The target is ribosomal silencing factor RsfS from Amylolactobacillus.

Target sequence: MNSKDLLKLIVGAVDEKHGEEIIVYDMRGISILSDYVVITNGNSNRQAHAITENVSEKLKEVNYYDFNIEGNKDSNWLLIDAKEVLVNVFTDEAREFYGLEKLWSDAKEIPVAELVD

Starting antibody Fv, with each chain numbered sequentially: VH: QVQLVQSGAEVKETGESLNISCKVSGNSLNKRIFSWVRQMPGNGLEWMGRILASLSLINYRPSFQGHVTISADKSTSTAYLQWRSLKASDTAMYYCARDRSRRKKRLKKEDNRAIWGQGTMVTVSS VL: EIVMTQSPLTLPVTPGAPASISCRSSQSHLGIITFKYSDWYLQKPGQSPQLLIYLLSNRASGVPDRFSGSGSGTDFTLKISRVEAEDVGVYYCMQDLYGRDFGQGTRLEIK

Predicted complex (target, then binder):
């Protein structure tokens, strides 16, 4: 599975659980750490956790186990490190406070419509 | 419309404690980020830190950490800036401000505008 | 912490003339230039600061279209196409990346 197919799977899982304001940055040629960065939020800790869980479940369904999750059901910021794709799932307020999307605002943004059916 | 109303001017001596307040109208403190900004006489604006009361998150400019305490009381919709021991160099105007949203989709809503309090003048004599 | 350097620090302008204020960020690049997170504030005499331009080039509510913002890389510019007497005050650039960092201010004066 290439990194673009991995990205589509992940964004689909985020969208299925109603991740808000999904941003996808193309980091290829900018960073050696990952090919893509995904940023989204839920409206609560429970929704942020549910999004993260669904991503984890979809990855396991295709036998992709090379990922780690930082955070738990009470976290306001969860990180799914799927190596070539980094997924940041915030609560709404935490997203405003940490402001991670500002760090990559000049990267090419991939429209979510290109990544979901 | 949200208003930020700050406590009145203070005249203090070196070594005294101080707590100044910023009351946010309409119980609007929760879920928004509020900053404190210092303006020393004849000088520019200097950001001191911010608070998100709903998550108990506080971010200080390093030069102010340990010297001031930023806090909030959600039940009274009030943010605070506190000194344990004032210095003469603390003489300044202090503003509270509601930070604007950084998200494109929310920038045109009235509640995403940056809003400033009227300022609190603090004078510290040695 | 980002150092925002403004130029000029004092700007005397004939009424009706254009004005331009420059700001440069010391931002260490993390592989991406974040110039779009630049704001401009105006503090009129005896008043609290007010937001003028946000996210590089967007005018805040009630700000006349004679004000414009632009930039690229670490350089940002505020332009006033025709200065009016009500524009007197101190202009601050600001970036909100890891905290809010203000420039030192540019005092606009009518000549």
């Amino acid at each position: 599975m290439n990194s673009k197919d991995l990205l589509k799977l992940i964004v689909g899982a985020v969208d299925e659980k109603h991740g808000e304001e999904i941003i996808v940055y193309d980091m290829r040629g900018i960073s050696i750490l990952s090919d893509y960065v995904v940023i989204t939020n839920g409206n609560s800790n429970r929704q942020a956790h549910a999004i993260t869980e669904n991503v984890s479940e979809k990855l396991k369904e295709v036998n992709y186990y090379d990922f780690n999750i930082e955070g738990n059901k009470d976290s306001n910021w969860l990180l799914i490190d799927a190596k070539e794709v980094l997924v940041n799932v915030f609560t709404d307020e935490a997203r405003e406070f940490y402001g991670l999307e500002k760090l990559w605002s000049d990267a090419k943004e991939i429209p979510v419509a290109e990544l979901v059916d | 419309q949200v208003q930020l109303v700050q406590s009145g001017a203070e005249v203090k001596e070196t070594g005294e404690s101080l707590n100044i307040s910023c009351k946010v109208s309409g119980n609007s403190l929760n879920k928004r980020i509020f900053s404190w900004v210092r303006q020393m006489p004849g000088n520019g604006l200097e950001w001191m830190g911010r608070i998100l009361a709903s998550l108990s998150l506080i971010n200080y400019r390093p030069s102010f950490q340990g010297h001031v305490t930023i806090s909030a009381d959600k039940s009274t919709s009030t943010a605070y800036l506190q000194w344990r021991s004032l210095k003469a160099s603390d003489t300044a105007m202090y503003y509270c401000a509601r930070d604007r949203s950084r998200r494109k989709k929310r920038l045109k809503k009235e509640d995403n505008r940056a809003i400033w309090g009227q300022g609190t003048m603090v004078t510290v004599s040695s | 912490e980002i150092v925002m350097t403004q130029s000029p620090l004092t700007l005397p302008v004939t009424p009706g003339a254009p004005a331009s204020i420059s700001c440069r960020s010391s931002q260490s690049h993390l592989g991406i230039i974040t110039f779009k997170y630049s704001d401009w504030y105006l503090q009129k005499p005896g008043q609290s600061p007010q937001l003028l331009i946000y996210l590089l080039s967007n005018r805040a509510s009630g700000v006349p279209d004679r004000f414009s913002g632009s930039g690229s890389g670490t350089d940002f510019t505020l332009k006033i196409s025709r200065v009016e007497a009500e524009d007197v005050g101190v202009y601050y650039c600001m970036q909100d990346l890891y905290g809010r960092d203000f420039g030192q201010g540019t005092r606009l004066e009518i000549k």

All structures and outcomes here are computed predictions that have not been tested experimentally.

## Candidate 1

Light I33V + F35T is predicted to bind better than the starting antibody and becomes the template. Light I33 grazes target S105 and D106, while the smaller valine grazes only D106. Neither residue at light 35 makes a lasting contact. Elsewhere, heavy R102 gains packing against target E96, and heavy R103 a hydrogen bond to target N41, but the local contacts do not explain the gain.

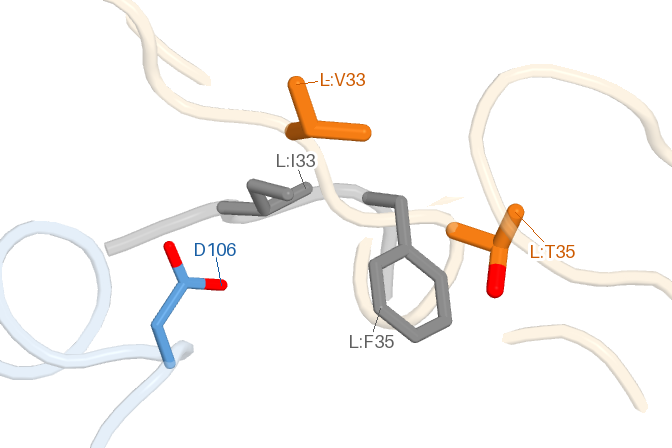
Light I33V + F35T near target D106, with old side chains gray, new ones orange and target residues blue. The close-ups each come from a single predicted structure, whose polar contacts are dashed; only those that persist from model to model count as bonds in the text.

## Candidate 2

Heavy L29I + heavy R103T + light T34S is predicted to boost binding and is carried forward. Heavy R103 forms salt bridges with target E21, D92 and E96, whereas threonine only brushes E21. Neighboring heavy R102 picks up a bridge to E21, which may offset the loss. Light 34 goes from packing against target S105 to hydrogen bonding with it, and heavy 29 stays out of contact. No single substitution can take the credit.

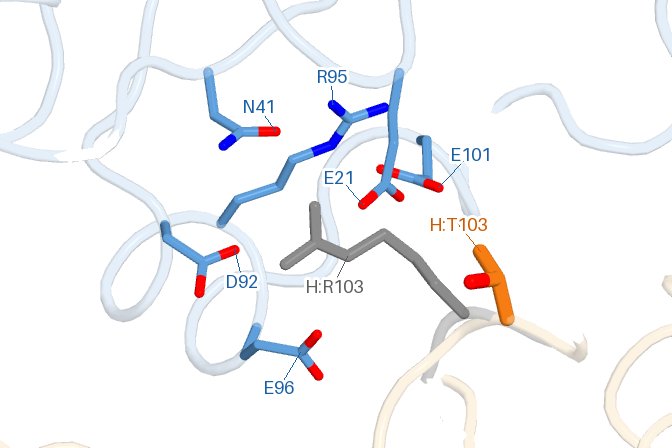
Heavy R103T with target E21, N41, D92, R95, E96 and E101.

## Candidate 3

Heavy L55N + R106V is predicted to bind worse, so the template stands. In CDR-H2, asparagine trades the leucine's packing against target N76, E93 and A94 for a hydrogen bond to E93. In CDR-H3, valine loses the arginine's salt bridges to target E21, D92 and E96. The pose shifts, and either loss could be responsible.

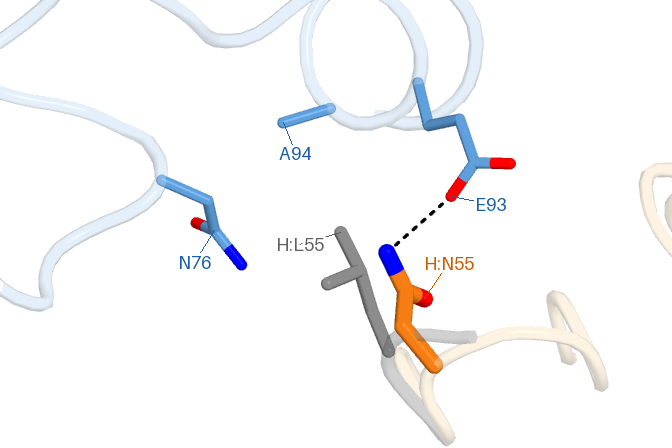
Heavy L55N beside target N76, E93 and A94.

## Candidate 4

Heavy S54K + heavy L57N + light S34V is predicted to diminish binding sharply and is dropped. In the template, heavy S54 skims target E93, heavy L57 rests on target F97 and Y98, and light S34 hydrogen bonds to target S105. The candidate cannot be placed reliably, so its contacts are unknown. A polar asparagine may be a poor cover for those aromatic rings.

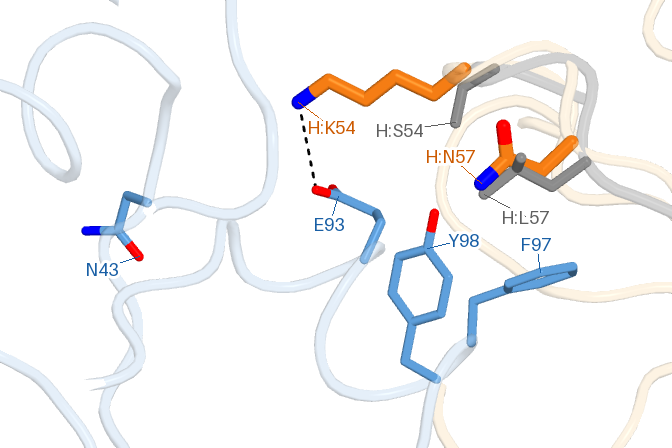
Heavy S54K + L57N with target N43, E93, F97 and Y98.

## Candidate 5

With heavy R50Y + L52V, the antibody is predicted to bind far worse, and the template stays. Both original CDR-H2 residues lie against target F97, and heavy L52 also meets target E93. No dependable pose emerges. A rigid ring and a shorter side chain plausibly disturb the fit around F97.

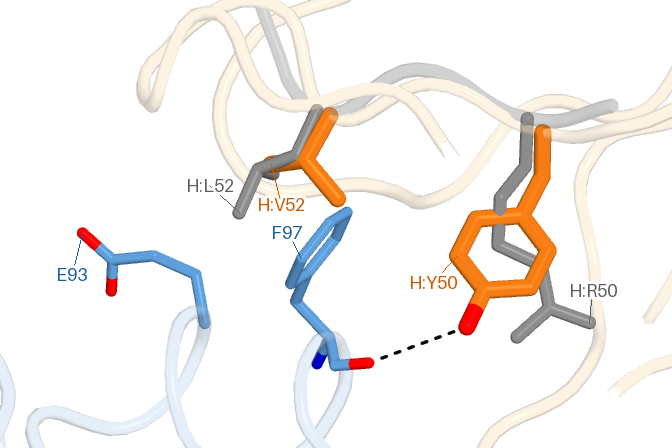
Heavy R50Y + L52V near target E93 and F97.

## Candidate 6

Heavy S101L + R102W is predicted to bind better, making it the new template. In CDR-H3, leucine replaces the serine's hydrogen bond to target E96 with packing. Heavy R102 bridges to target E21, D92 and E96 but sits near the positive R95. Tryptophan instead spreads across target E96, G99, E101 and K102 and hydrogen bonds to the E96 backbone.

Heavy T103 also gains hydrogen bonds to target E96, while heavy R106 loses its bridges to E21 and D92. Together, these changes suggest that close packing and hydrogen bonds can outweigh salt bridges here.

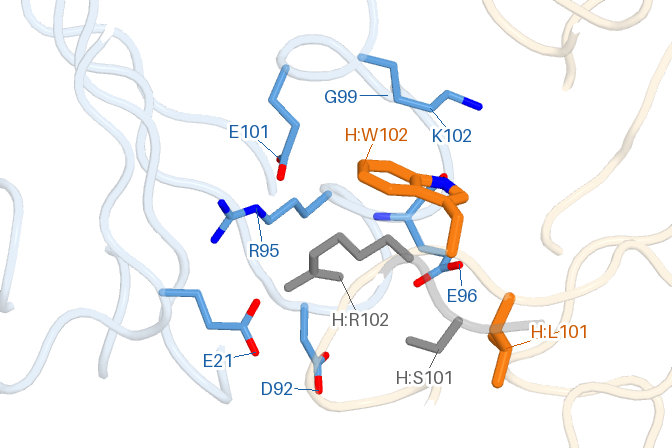
Heavy S101L + R102W among target E21, D92, R95, E96, G99, E101 and K102.

## Candidate 7

Heavy K31R + light D96N is predicted to bind much worse and is set aside. Heavy K31 leans on target E93, and light D96 in CDR-L3 forms a salt bridge and a backbone hydrogen bond with target K102. The new pose is too uncertain to read. Removing the charge that pairs with K102 is a likely cause, though the bulkier arginine may contribute.

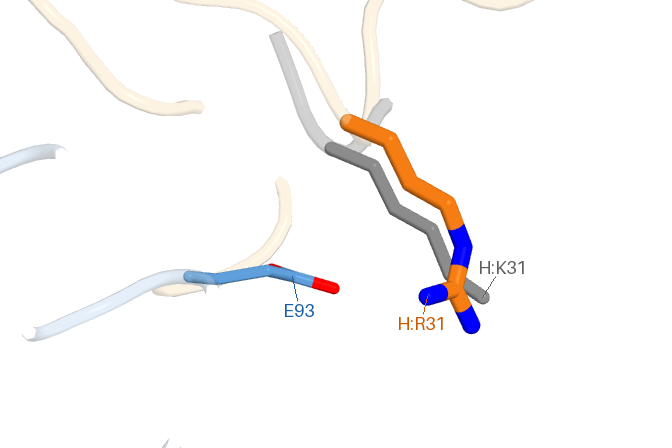
Heavy K31R near target E93, with the candidate overlaid on the template's pose.

## Candidate 8

Light V33N + Y98R is predicted to diminish binding greatly, leaving the template in place. Light V33 pairs its backbone with those of target L103, S105 and D106, and light Y98 packs against L103. The antibody now adopts a different pose in which neither new residue holds a contact. More polar side chains may suit the surroundings of L103 poorly.

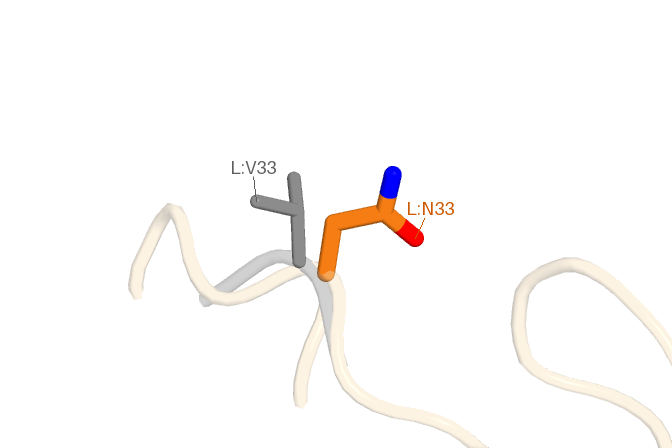
Light V33N, with the template overlaid on the new pose and no target residue near enough to draw.

## Candidate 9

Predicted binding is worse for heavy K104T + light Y37L, which is not kept. Heavy 104 swaps packing against target E21 for a backbone hydrogen bond to it. Light Y37 spans target K102 and S105, but leucine reaches only K102. Nearby, light V33 gains a hydrogen bond to target S105, while light S34 and T35 lose bonds to K102 and D106, respectively. The tyrosine may help position CDR-L1.

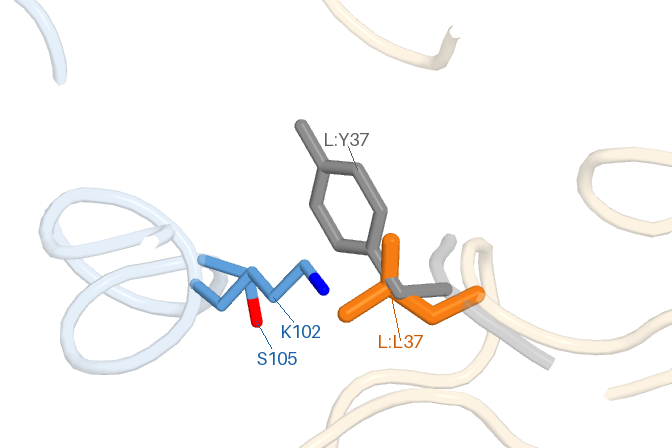
Light Y37L beside target K102 and S105.

## Candidate 10

Heavy I51L + L52D is predicted to bind far worse and is discarded. Heavy 51 only grazes target F97 in either form. Aspartate at heavy 52 still touches target E93 and F97, but brings a negative charge next to E93, and heavy S54 loses its hydrogen bond to that glutamate. Repulsion and the loss of a nonpolar partner for F97 probably both matter.

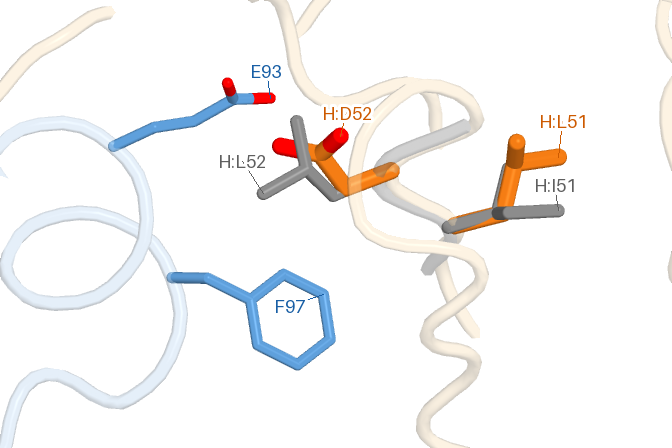
Heavy I51L + L52D with target E93 and F97.

## Candidate 11

Heavy W102D + light L97T is predicted to diminish binding severely, so the template holds. Aspartate gains a salt bridge to target K102, but gives up the tryptophan's broad packing and sits near the negative E96. Heavy R106 also loses its bridge to E96, while light 97 contacts K102 either way. The new charge pair apparently cannot make up for these losses.

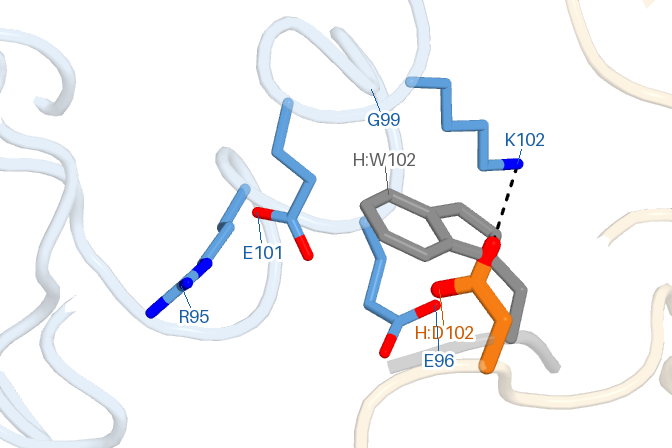
Heavy W102D among target R95, E96, G99, E101 and K102.

## Candidate 12

The candidate carrying heavy R50I + light S34H is predicted to bind worse and is not adopted. Isoleucine keeps the contact with target F97. Histidine retains the serine's hydrogen bonds to target K102 and S105 and adds packing against L103. However, light T35 loses its hydrogen bonds to target D106, so the larger residue may be unsettling its neighbor.

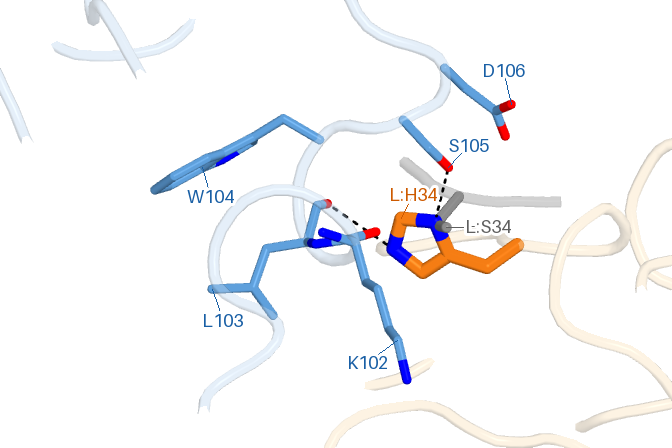
Light S34H alongside target K102, L103, W104, S105 and D106.

## Candidate 13

Heavy L52A + S54K is predicted to bind much worse, and the template is retained. Lysine turns the serine's hydrogen bond with target E93 into a salt bridge, while alanine keeps the leucine's contact with target F97 but no longer reaches E93. The pose shifts, and heavy K31 and light V33 and S34 lose contacts. Lost bulk at heavy 52 may be the cause, although lysine at heavy 54 also appears in candidate 4.

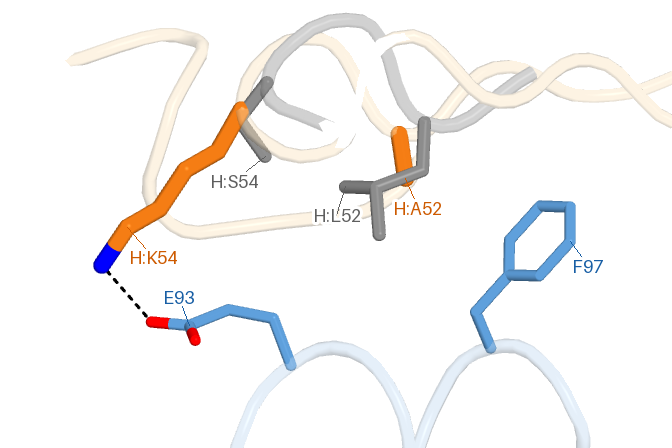
Heavy L52A + S54K near target E93 and F97.

## Candidate 14

Heavy R106Y + light V33K + light Y98L is predicted to diminish binding and is left out. Tyrosine at heavy 106 packs against target E96 in place of a salt bridge. Light K33 has a backbone hydrogen bond to target D106 but lacks the valine's pairing with L103 and S105. Light L98 scarcely reaches L103, where the tyrosine rests. Any of these losses could contribute.

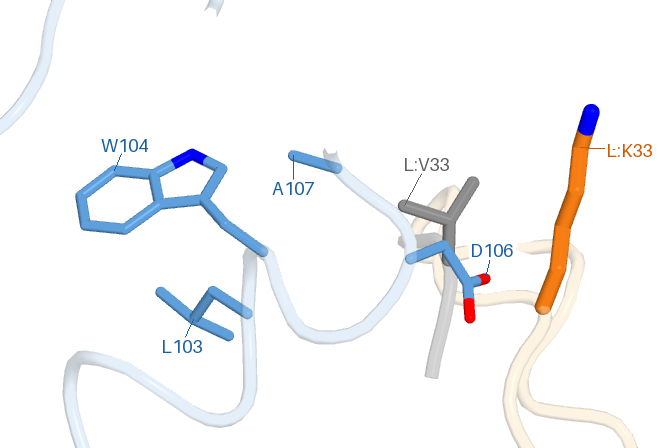
Light V33K with target L103, W104, D106 and A107.

## What the predictions favor

The best design is candidate 6, which is predicted to bind far better than the starting antibody. It carries heavy L29I + S101L + R102W + R103T and light I33V + T34S + F35T.

Final sequence: VH: QVQLVQSGAEVKETGESLNISCKVSGNSINKRIFSWVRQMPGNGLEWMGRILASLSLINYRPSFQGHVTISADKSTSTAYLQWRSLKASDTAMYYCARDRLWTKKRLKKEDNRAIWGQGTMVTVSS VL: EIVMTQSPLTLPVTPGAPASISCRSSQSHLGIVSTKYSDWYLQKPGQSPQLLIYLLSNRASGVPDRFSGSGSGTDFTLKISRVEAEDVGVYYCMQDLYGRDFGQGTRLEIK

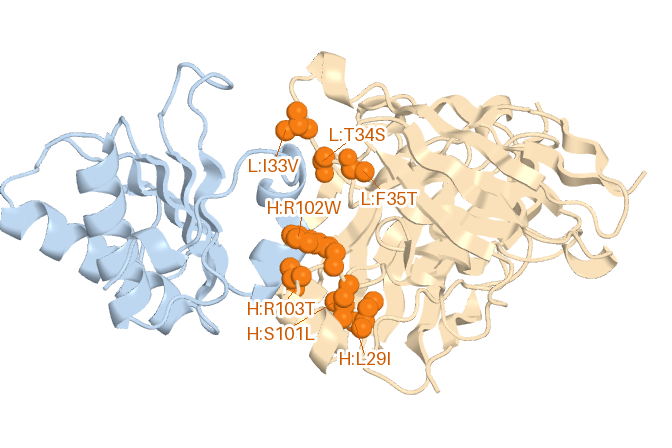
The final complex, with the target pale blue, the antibody pale orange and side chains that differ from the start as orange spheres.

Every candidate combines substitutions, so preferences at single positions are inferences. Around target E93, A94, F97 and Y98, the predictions favor nonpolar cover from heavy L52, L55 and L57, with heavy I33 and R50 against F97 and a small hydrogen-bonding serine at heavy 54. Every candidate that shrinks or charges heavy 52 is predicted to bind far worse.

Around target E96, they favor leucine at heavy 101, a broad aromatic at 102, a hydrogen-bonding threonine at 103 and a positive arginine at 106. Along target K102 to D106, they favor compact light V33, S34 and T35, which hydrogen bond closely with that stretch, supported by aromatic light Y37 and Y98 and a negative light D96 opposite K102.

They argue against placing acids beside target E93 or E96, enlarging light 33 or 34, and giving up packing for a new salt bridge.